# Nanobody variants against an EthD domain-containing protein

Target, an EthD domain-containing protein from Mycobacteriales: MARGMLIVESRPSSEDRRDEFDEWYVEVHMPEVLALDGFVSARRFRPLDGDGPYVSVYDMEGDDIGAIAKSMFAHARNGGFQMSDAMQFDPPPAMRVMELTTDLARAV

Starting nanobody, numbered sequentially along its chain: QVQLQESGGGLVQPGGSLRLSCAASGSLYFIFLDGWYRQPPGKQREWVATIVNKRDKYYADSVKGRFAISRDNAKNTVYLQMNDLKPEDTAVYYCNAGGGGPNSWGQGTQVTVSS

Computed backbone of the complex, before any changes:
Amino acid sequence: MARGMLIVESRPSSEDRRDEFDEWYVEVHMPEVLALDGFVSARRFRPLDGDGPYVSVYDMEGDDIGAIAKSMFAHARNGGFQMSDAMQFDPPPAMRVMELTTDLARAV
Amino acid sequence: QVQLQESGGGLVQPGGSLRLSCAASGSLYFIFLDGWYRQPPGKQREWVATIVNKRDKYYADSVKGRFAISRDNAKNTVYLQMNDLKPEDTAVYYCNAGGGGPNSWGQGTQVTVSS
């Protein structure tokens, strides 16, 4: 069984819509992604200082990480996600799909 | 790897129309967002339009009501219908696959709007 992640960088469409963006992302978007087969957990990060994008990391697990990602993108194209214009598209969200190669824990 | 090929550019008079196409080929690339961008002469590349699905489409303010983005999933092709073209629309137009690597861009197609 392979493990991977989908990492997404996104921004609010404007500063005065940040709360709307946060609410939609956490309450609507992340749960919809996690409902898809192969997505097992998610974490969302805001920049520690100032003006960077938010980062969402979706942990993925299955026989084929690429196929899990393909299914999620097809779901989006078929209108399966409730989208929001509180998310900026200039630039659009940046996404990467990555496979886990090394899982090293700190000894306690 | 995915290869993107833009086409449909050309010289057109103000008020005219063009339809751009972006065909994806090569290794299959899974796209959450498909987008069109343009680079006017002497300026930085700017965003034009993004399609998520038939319902969820987004446009830059400068092109709203004049440009329409669409996608044919069977052909793996994204289109940009450009109507009521103006001289300020003159640019090299690029498509982009939002979920790809840092260089998921095509070569571009030139659009020139001049009388």
């Amino acid at each position: 069984m392979a493990r991977g992640m989908l990492i997404v960088e996104s921004r609010p469409s404007s500063e005065d819509r940040r709360d709307e963006f946060d609410e939609w992302y956490v309450e609507v978007h992340m749960p919809e992604v996690l409902a898809l087969d192969g997505f097992v957990s998610a974490r969302r990060f805001r920049p520690l200082d100032g003006d960077g994008p938010y980062v969402s990391v979706y942990d993925m697990e299955g026989d084929d990480i690429g196929a899990i990602a393909k299914s999620m993108f097809a779901h989006a194209r078929n209108g399966g996600f409730q989208m929001s214009d509180a998310m900026q598209f200039d630039p659009p969200p940046a996404m990467r799909v990555m496979e886990l190669t090394t899982d090293l824990a700190r000894a306690v | 790897q995915v290869q993107l090929q833009e086409s449909g550019g050309g010289l057109v008079q103000p008020g005219g129309s063009l339809r751009l196409s972006c065909a994806a080929s090569g290794s299959l690339y899974f796209i959450f967002l498909d987008g069109w961008y343009r680079q006017p002469p002497g300026k930085q590349r700017e965003w034009v339009a993004t399609i998520v699905n038939k319902r969820d489409k987004y446009y830059a303010d400068s092109v709203k009501g004049r440009f329409a983005i669409s996608r044919d999933n069977a052909k793996n092709t994204v289109y940009l219908q450009m109507n009521d073209l103006k001289p300020e629309d003159t640019a090299v137009y690029y498509c982009n696959a939002g979920g790809g690597g840092p260089n998921s861009w095509g070569q571009g197609t030139q659009v020139t709007v001049s009388s």

All structures and binding outcomes here come from computation, not from experiment.

## 1. Positions 29, 58 and 100

This variant changes the binder's tyrosine 29 to aspartate, tyrosine 58 to phenylalanine and glycine 100 to serine. Only Tyr58 has steady contacts, with target Asp85 and Phe89. Is a colleague right to expect weaker binding?

Prediction: No, it binds more strongly and becomes the running best.

Asp29 forms a salt bridge with target Lys70, and Phe58 extends its packing to target Met83 and Ser84. Ser100 meets target Phe73 and hydrogen-bonds to the Val97 backbone, while neighbouring Gly101 gains a backbone hydrogen bond with target Met95. Any of these could contribute.

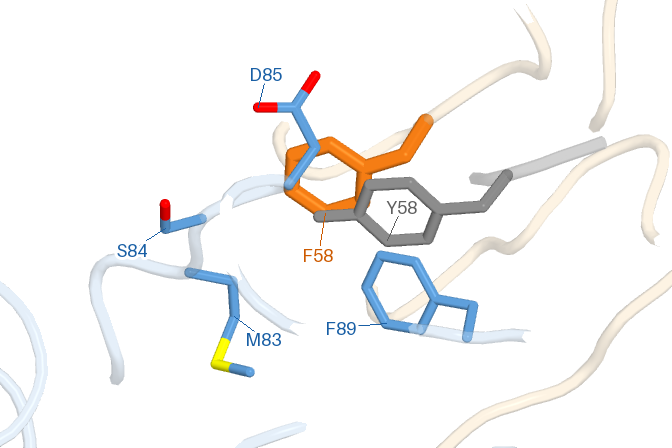
Tyrosine 58 to phenylalanine beside target Met83, Ser84, Asp85 and Phe89, with the old side chain gray, the new one orange and target residues blue. Dashes in these pictures mark polar contacts in a single prediction; the discussion ignores those that don't recur across predictions.

## 2. Positions 50, 55 and 58

In CDR2, we change threonine 50 to leucine, arginine 55 to asparagine and phenylalanine 58 to histidine. Thr50 and Phe58 share target Phe89, while Arg55 hydrogen-bonds to the target backbone at Gly79 and Phe81. Does this variant hold on more tightly?

Prediction: Seemingly not; its grip loosens greatly.

Leu50 and His58 touch only target Phe89, and Asn55 has no steady partner. The shorter side chains at 55 and 58 probably cover too little of the target's loop.

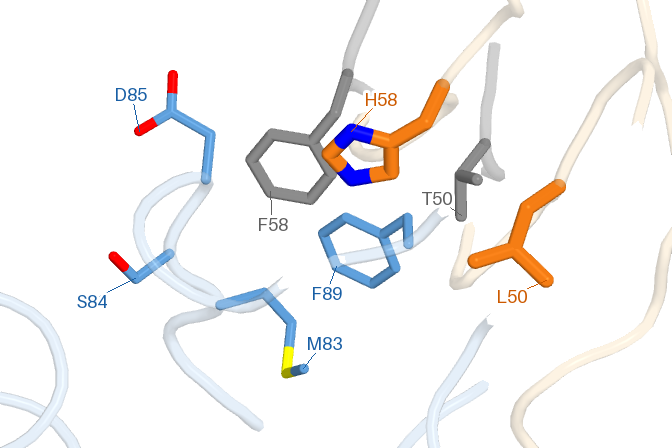
Phenylalanine 58 to histidine and threonine 50 to leucine near target Met83 and Phe89.

## 3. Positions 31 and 53

We change isoleucine 31 to valine and asparagine 53 to aspartate. Ile31 grazes target Phe73 and Arg77; Asn53 hydrogen-bonds to the target's Ala76 backbone and touches Arg77 and Gly79. Does binding get worse or better?

Prediction: Better, most likely, and both replacements carry forward.

Val31's backbone hydrogen-bonds to target Arg77, and binder Phe32 gains target Met72. Asp53 keeps only target Gly79, though its negative charge may suit the nearby Arg77.

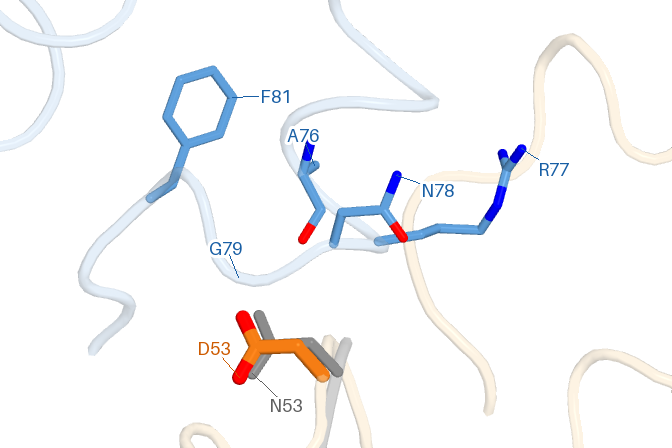
Asparagine 53 to aspartate beside target Ala76, Arg77 and Gly79.

## 4. Positions 28, 53 and 101

We change leucine 28 to alanine, aspartate 53 to leucine and glycine 101 to lysine. The old residues meet target Arg77, Gly79 and Met95 respectively, Leu28 and Gly101 through backbone hydrogen bonds. Which way, if any, does binding move?

Prediction: Sharply downward.

No reliable binding arrangement emerges, so contacts cannot tell us why.

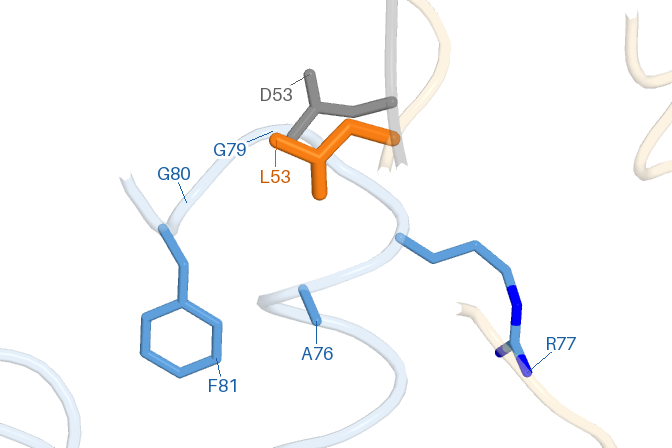
Aspartate 53 to leucine near target Arg77 and Gly79.

## 5. Positions 30 and 101

We change phenylalanine 30 to leucine and glycine 101 to tryptophan. Phe30 rests against Ala69, Lys70 and Phe73 on a target helix; Gly101 pairs with the target's Met95 backbone. Does this impair binding?

Prediction: Yes, severely.

Trp101 keeps that bond and adds contacts, including target Ile7, Glu9 and Arg96. But Leu30 retains only target Phe73, and binder Phe32 loses target Met72, Phe81 and Met83. Added contacts at the edge apparently cannot repay lost hydrophobic packing.

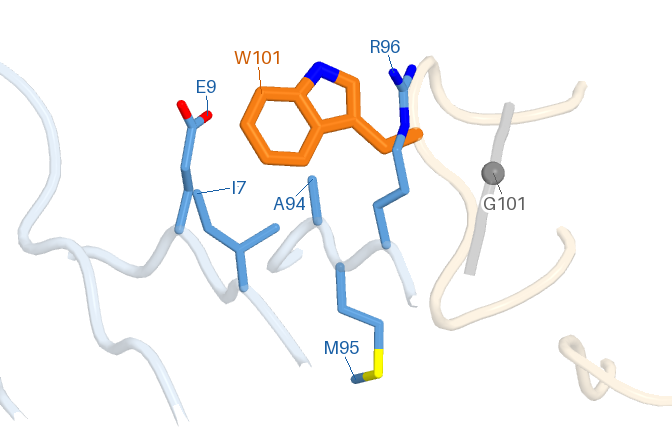
Glycine 101 to tryptophan among target Ile7, Glu9, Met95 and Arg96.

## 6. Position 101

Now we change only glycine 101 to lysine, where CDR3 bonds to the target strand at Met95. A colleague expects weaker binding than the running best. Do you agree?

Prediction: Your colleague is right, by a wide margin.

Lys101 hardly reaches target Met95, and binder Ser100 loses its bond to target Val97. Glycine probably lets the backbones approach closely, and lysine's charge may also sit poorly near target Arg96. This replacement could by itself account for variant 4.

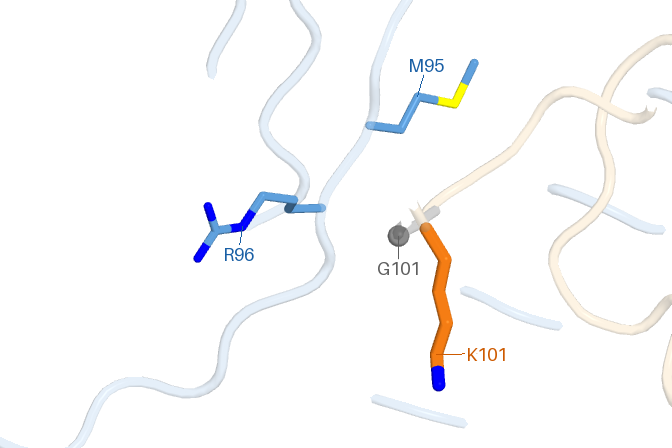
Glycine 101 to lysine beside target Met95 and Arg96.

## 7. Position 32

We change phenylalanine 32 to tryptophan. This CDR1 ring nestles among target Met72, Phe73, Ala76, Phe81, Met83 and Met95. Does the variant grip more tightly?

Prediction: Seemingly not; its grip stays similar, and the running best keeps Phe32.

Trp32 trades target Met72 and Phe81 for Met87. Binder Leu28 and Val31 lose backbone bonds to target Arg77, while binder Asp34 gains a salt bridge to it. The hydrophobic pocket appears to accept a larger ring, with gains and losses cancelling.

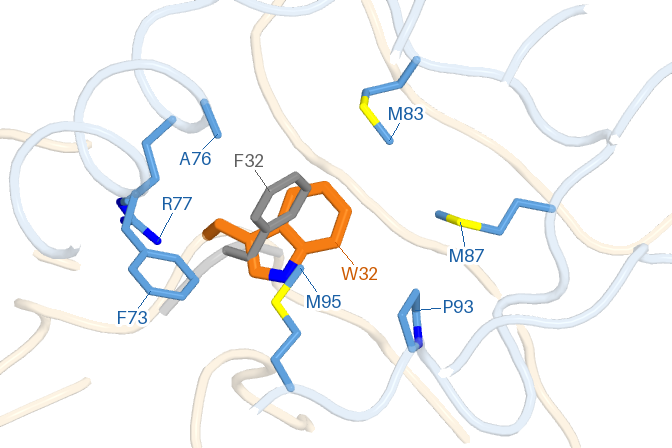
Phenylalanine 32 to tryptophan among target Phe73, Ala76, Met83, Met87 and Met95.

## 8. Position 56

We change aspartate 56 to asparagine. Asp56 lies against target Met83 and hydrogen-bonds to its backbone. Is binding worse or better?

Prediction: Better, most likely, so Asn56 joins the running best.

Asn56 keeps those contacts and adds a bond to the target's Phe81 backbone. An amide can donate as well as accept hydrogen bonds, which probably suits this exposed stretch of backbone.

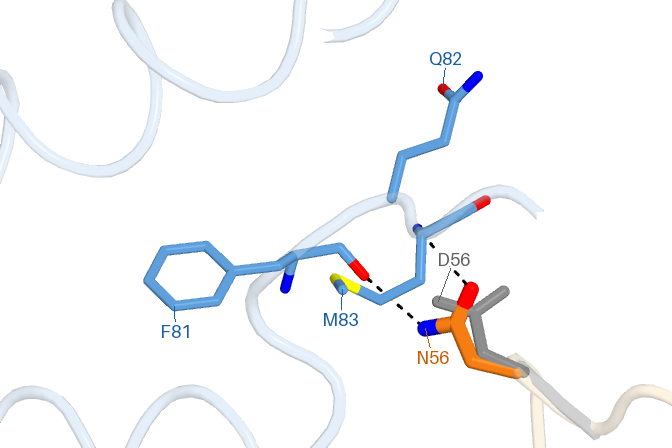
Aspartate 56 to asparagine beside target Phe81, Gln82 and Met83.

## 9. Positions 50, 52 and 56

We change threonine 50 to leucine, valine 52 to isoleucine and asparagine 56 to phenylalanine. Thr50 touches target Phe89, Val52 touches target Ala76 and Met83, and Asn56 bonds to the target's loop backbone. In what direction does binding go?

Prediction: Steeply downward.

The model finds no convincing complex. Phenylalanine cannot make the amide's hydrogen bonds, and three larger side chains may crowd CDR2, but the cause remains uncertain.

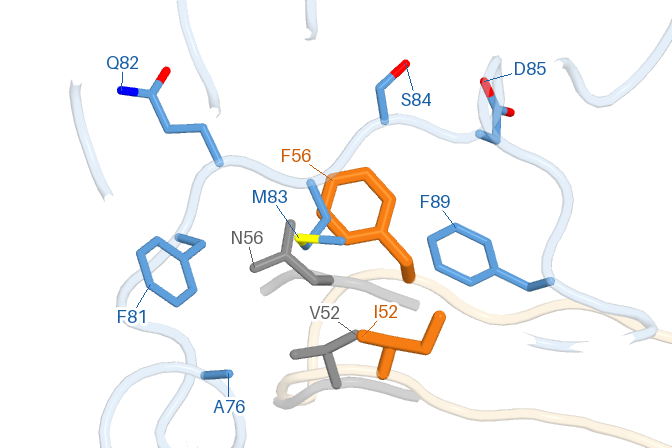
Asparagine 56 to phenylalanine and valine 52 to isoleucine near target Ala76, Phe81 and Met83.

## 10. Positions 50, 58 and 101

We change threonine 50 to leucine, phenylalanine 58 to leucine and glycine 101 to aspartate. Thr50 and Phe58 meet target Phe89, with Phe58 also covering Met83 through Asp85; Gly101 bonds to target Met95. Does binding suffer?

Prediction: Yes, heavily.

Asp101 exchanges the backbone bond for a salt bridge with target Arg96. Both leucines touch only target Phe89, and binder Phe32 loses part of its pocket. The charge pair seemingly cannot offset these losses.

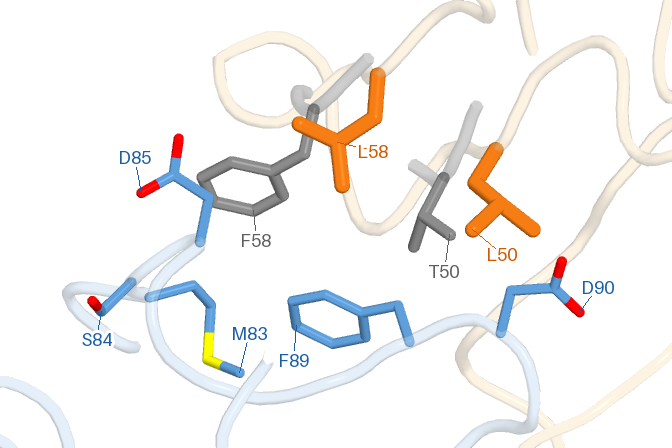
Phenylalanine 58 to leucine and threonine 50 to leucine near target Met83 and Phe89.

## 11. Positions 50 and 58

We change threonine 50 to arginine and phenylalanine 58 to isoleucine, both neighbours of target Phe89. Is a colleague right that this binds more poorly than the running best?

Prediction: Yes, much more poorly.

Arg50 bonds to the target's Phe89 backbone and reaches Pro92, but Ile58 gives up target Met83 through Asp85, and binder Phe32 again loses pocket contacts. A flat ring probably spans this loop better than a branched chain, although position 50 changes too.

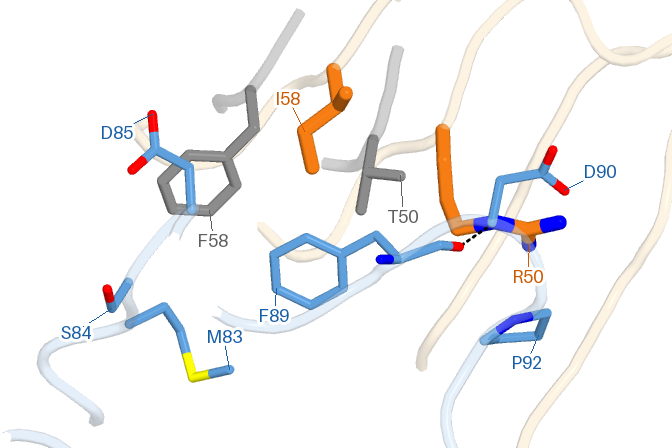
Phenylalanine 58 to isoleucine and threonine 50 to arginine near target Met83, Phe89 and Pro92.

## 12. Positions 31, 32 and 58

We change valine 31 to alanine, phenylalanine 32 to asparagine and phenylalanine 58 to tyrosine. Val31 brushes target Phe73 and Arg77, Phe32 fills the pocket, and Phe58 covers the target loop leading to Phe89. Is the hold tighter?

Prediction: Seemingly not; it is far looser.

Asn32 leaves the pocket to bond with target Arg77, Ala31 only skims target Phe73, and Tyr58 loses target Met83 and Ser84. Emptying the hydrophobic pocket is plausibly the main cost.

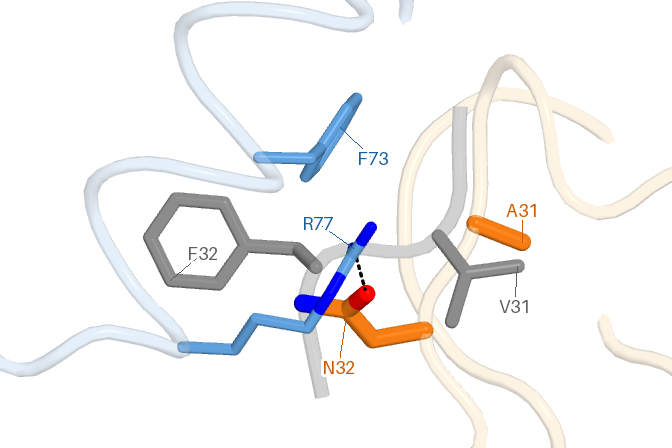
Phenylalanine 32 to asparagine and valine 31 to alanine near target Phe73 and Arg77, with the old binder laid onto the new pose.

## 13. Position 100

We change serine 100 to tyrosine. Ser100 touches target Phe73 and bonds to the Val97 backbone. Does binding worsen or improve?

Prediction: Most likely it worsens considerably.

Tyr100 keeps both contacts and adds packing on target Met95, Arg96 and Val97, yet binder Phe32 loses target Met72, Phe81 and Met83. Bulk here may keep Phe32 from seating fully.

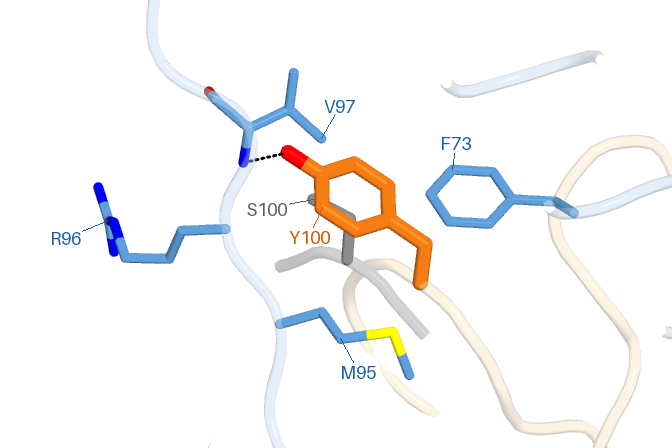
Serine 100 to tyrosine among target Phe73, Met95, Arg96 and Val97.

## 14. Positions 29, 55 and 56

We change aspartate 29 to glycine, arginine 55 to tyrosine and asparagine 56 to valine. Asp29 pairs with target Lys70; the others bond to the target backbone at Gly79, Phe81 and Met83. Where does this move binding?

Prediction: Far downward.

No dependable pose is found. Removing several polar anchors together is a possible explanation, which the contacts cannot confirm.

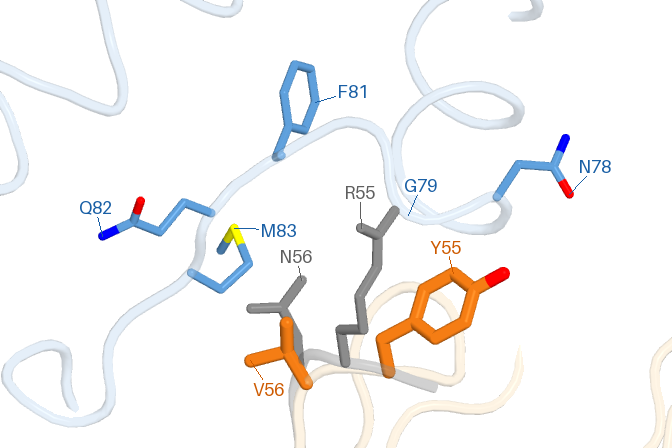
Asparagine 56 to valine and arginine 55 to tyrosine near target Gly79, Phe81 and Met83, with the variant laid onto the earlier design's pose.

## 15. Positions 30, 31 and 98

We change phenylalanine 30 to methionine, valine 31 to isoleucine and glycine 98 to alanine. Phe30 lies on target Ala69, Lys70 and Phe73, Val31 makes only glancing contact, and Gly98 has no steady partner. Is binding impaired?

Prediction: No, it improves, and all three replacements are kept.

Met30 stretches along target Gly66, Lys70 and Phe73, Ile31's backbone bonds to target Arg77, and Ala98 meets target Pro92. A flexible chain may follow the helix well, and a methyl group may fill a small gap, but their effects cannot be separated.

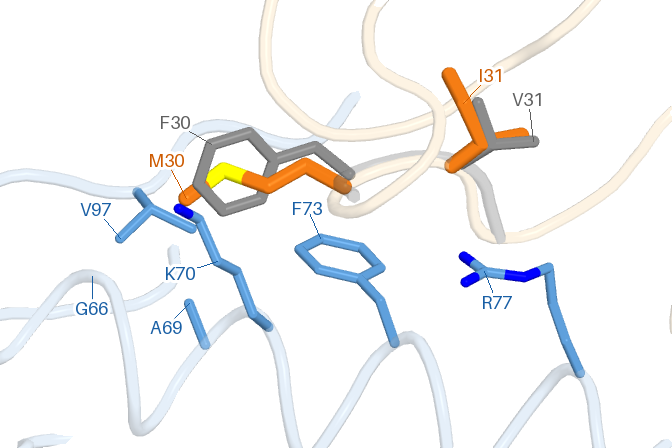
Phenylalanine 30 to methionine and valine 31 to isoleucine beside target Gly66, Lys70, Phe73 and Arg77.

## 16. Positions 29, 32 and 56

We change aspartate 29 to alanine, phenylalanine 32 to arginine and asparagine 56 to tyrosine. The old residues supply the salt bridge to target Lys70, the pocket packing and the bonds to target Phe81 and Met83. Is a colleague right to expect weaker binding?

Prediction: Yes, far weaker.

Ala29 and Tyr56 still touch the target but lose those polar bonds. Arg32 hydrogen-bonds to target His29 but fills the pocket only partly, and burying its charge is probably costly.

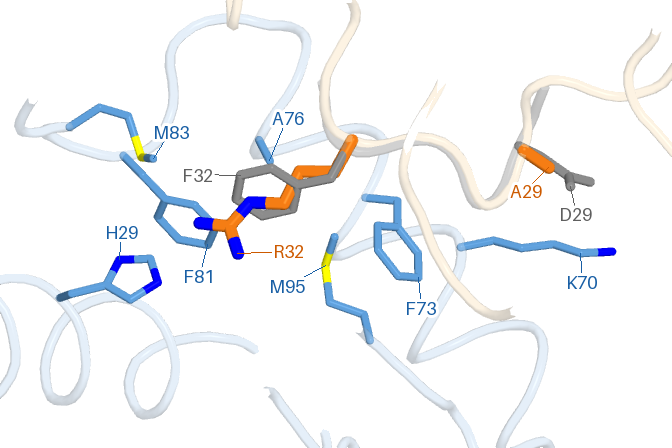
Phenylalanine 32 to arginine and aspartate 29 to alanine near target His29, Lys70, Phe73 and Met95.

## What the predictions favor

Variant 15 is the overall best, with a confidently modelled interface and predicted binding far stronger than at the start.

Its sequence: QVQLQESGGGLVQPGGSLRLSCAASGSLDMIFLDGWYRQPPGKQREWVATIVDKRNKFYADSVKGRFAISRDNAKNTVYLQMNDLKPEDTAVYYCNAAGSGPNSWGQGTQVTVSS

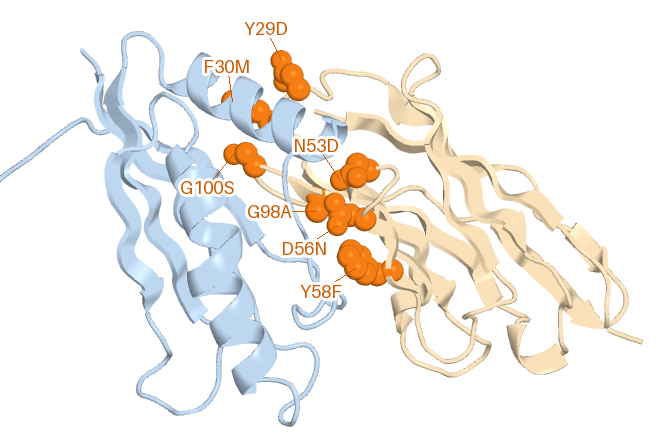
The final complex, with the target pale blue, the binder pale orange and side chains that differ from the start as orange spheres.

The predictions favor an aromatic ring at binder position 32, either phenylalanine or tryptophan, in the pocket around target Phe73, Ala76, Met83 and Met95. They also favor Phe58 across the target's Met83 to Phe89 loop, and Asn56 bonding to the target backbone at Phe81 and Met83.

Around these, the favored design pairs Asp29 with target Lys70, lays Met30 along the helix, and sets Asp53 and Arg55 by target Gly79. Thr50 and framework residues Tyr37 and Trp47 meet target Phe89. Most of these are tested only in combination or not at all, so they are less certain. CDR3 stays small, with Ala98, Ser100 and Gly101 against the target's Pro92 to Val97 stretch.

The predictions argue against bulk at binder positions 100 and 101, polar or charged side chains at 32, and giving up the ring at 58 or the amide at 56. Above all, avoid adding peripheral contacts at the expense of Phe32's seat in the pocket.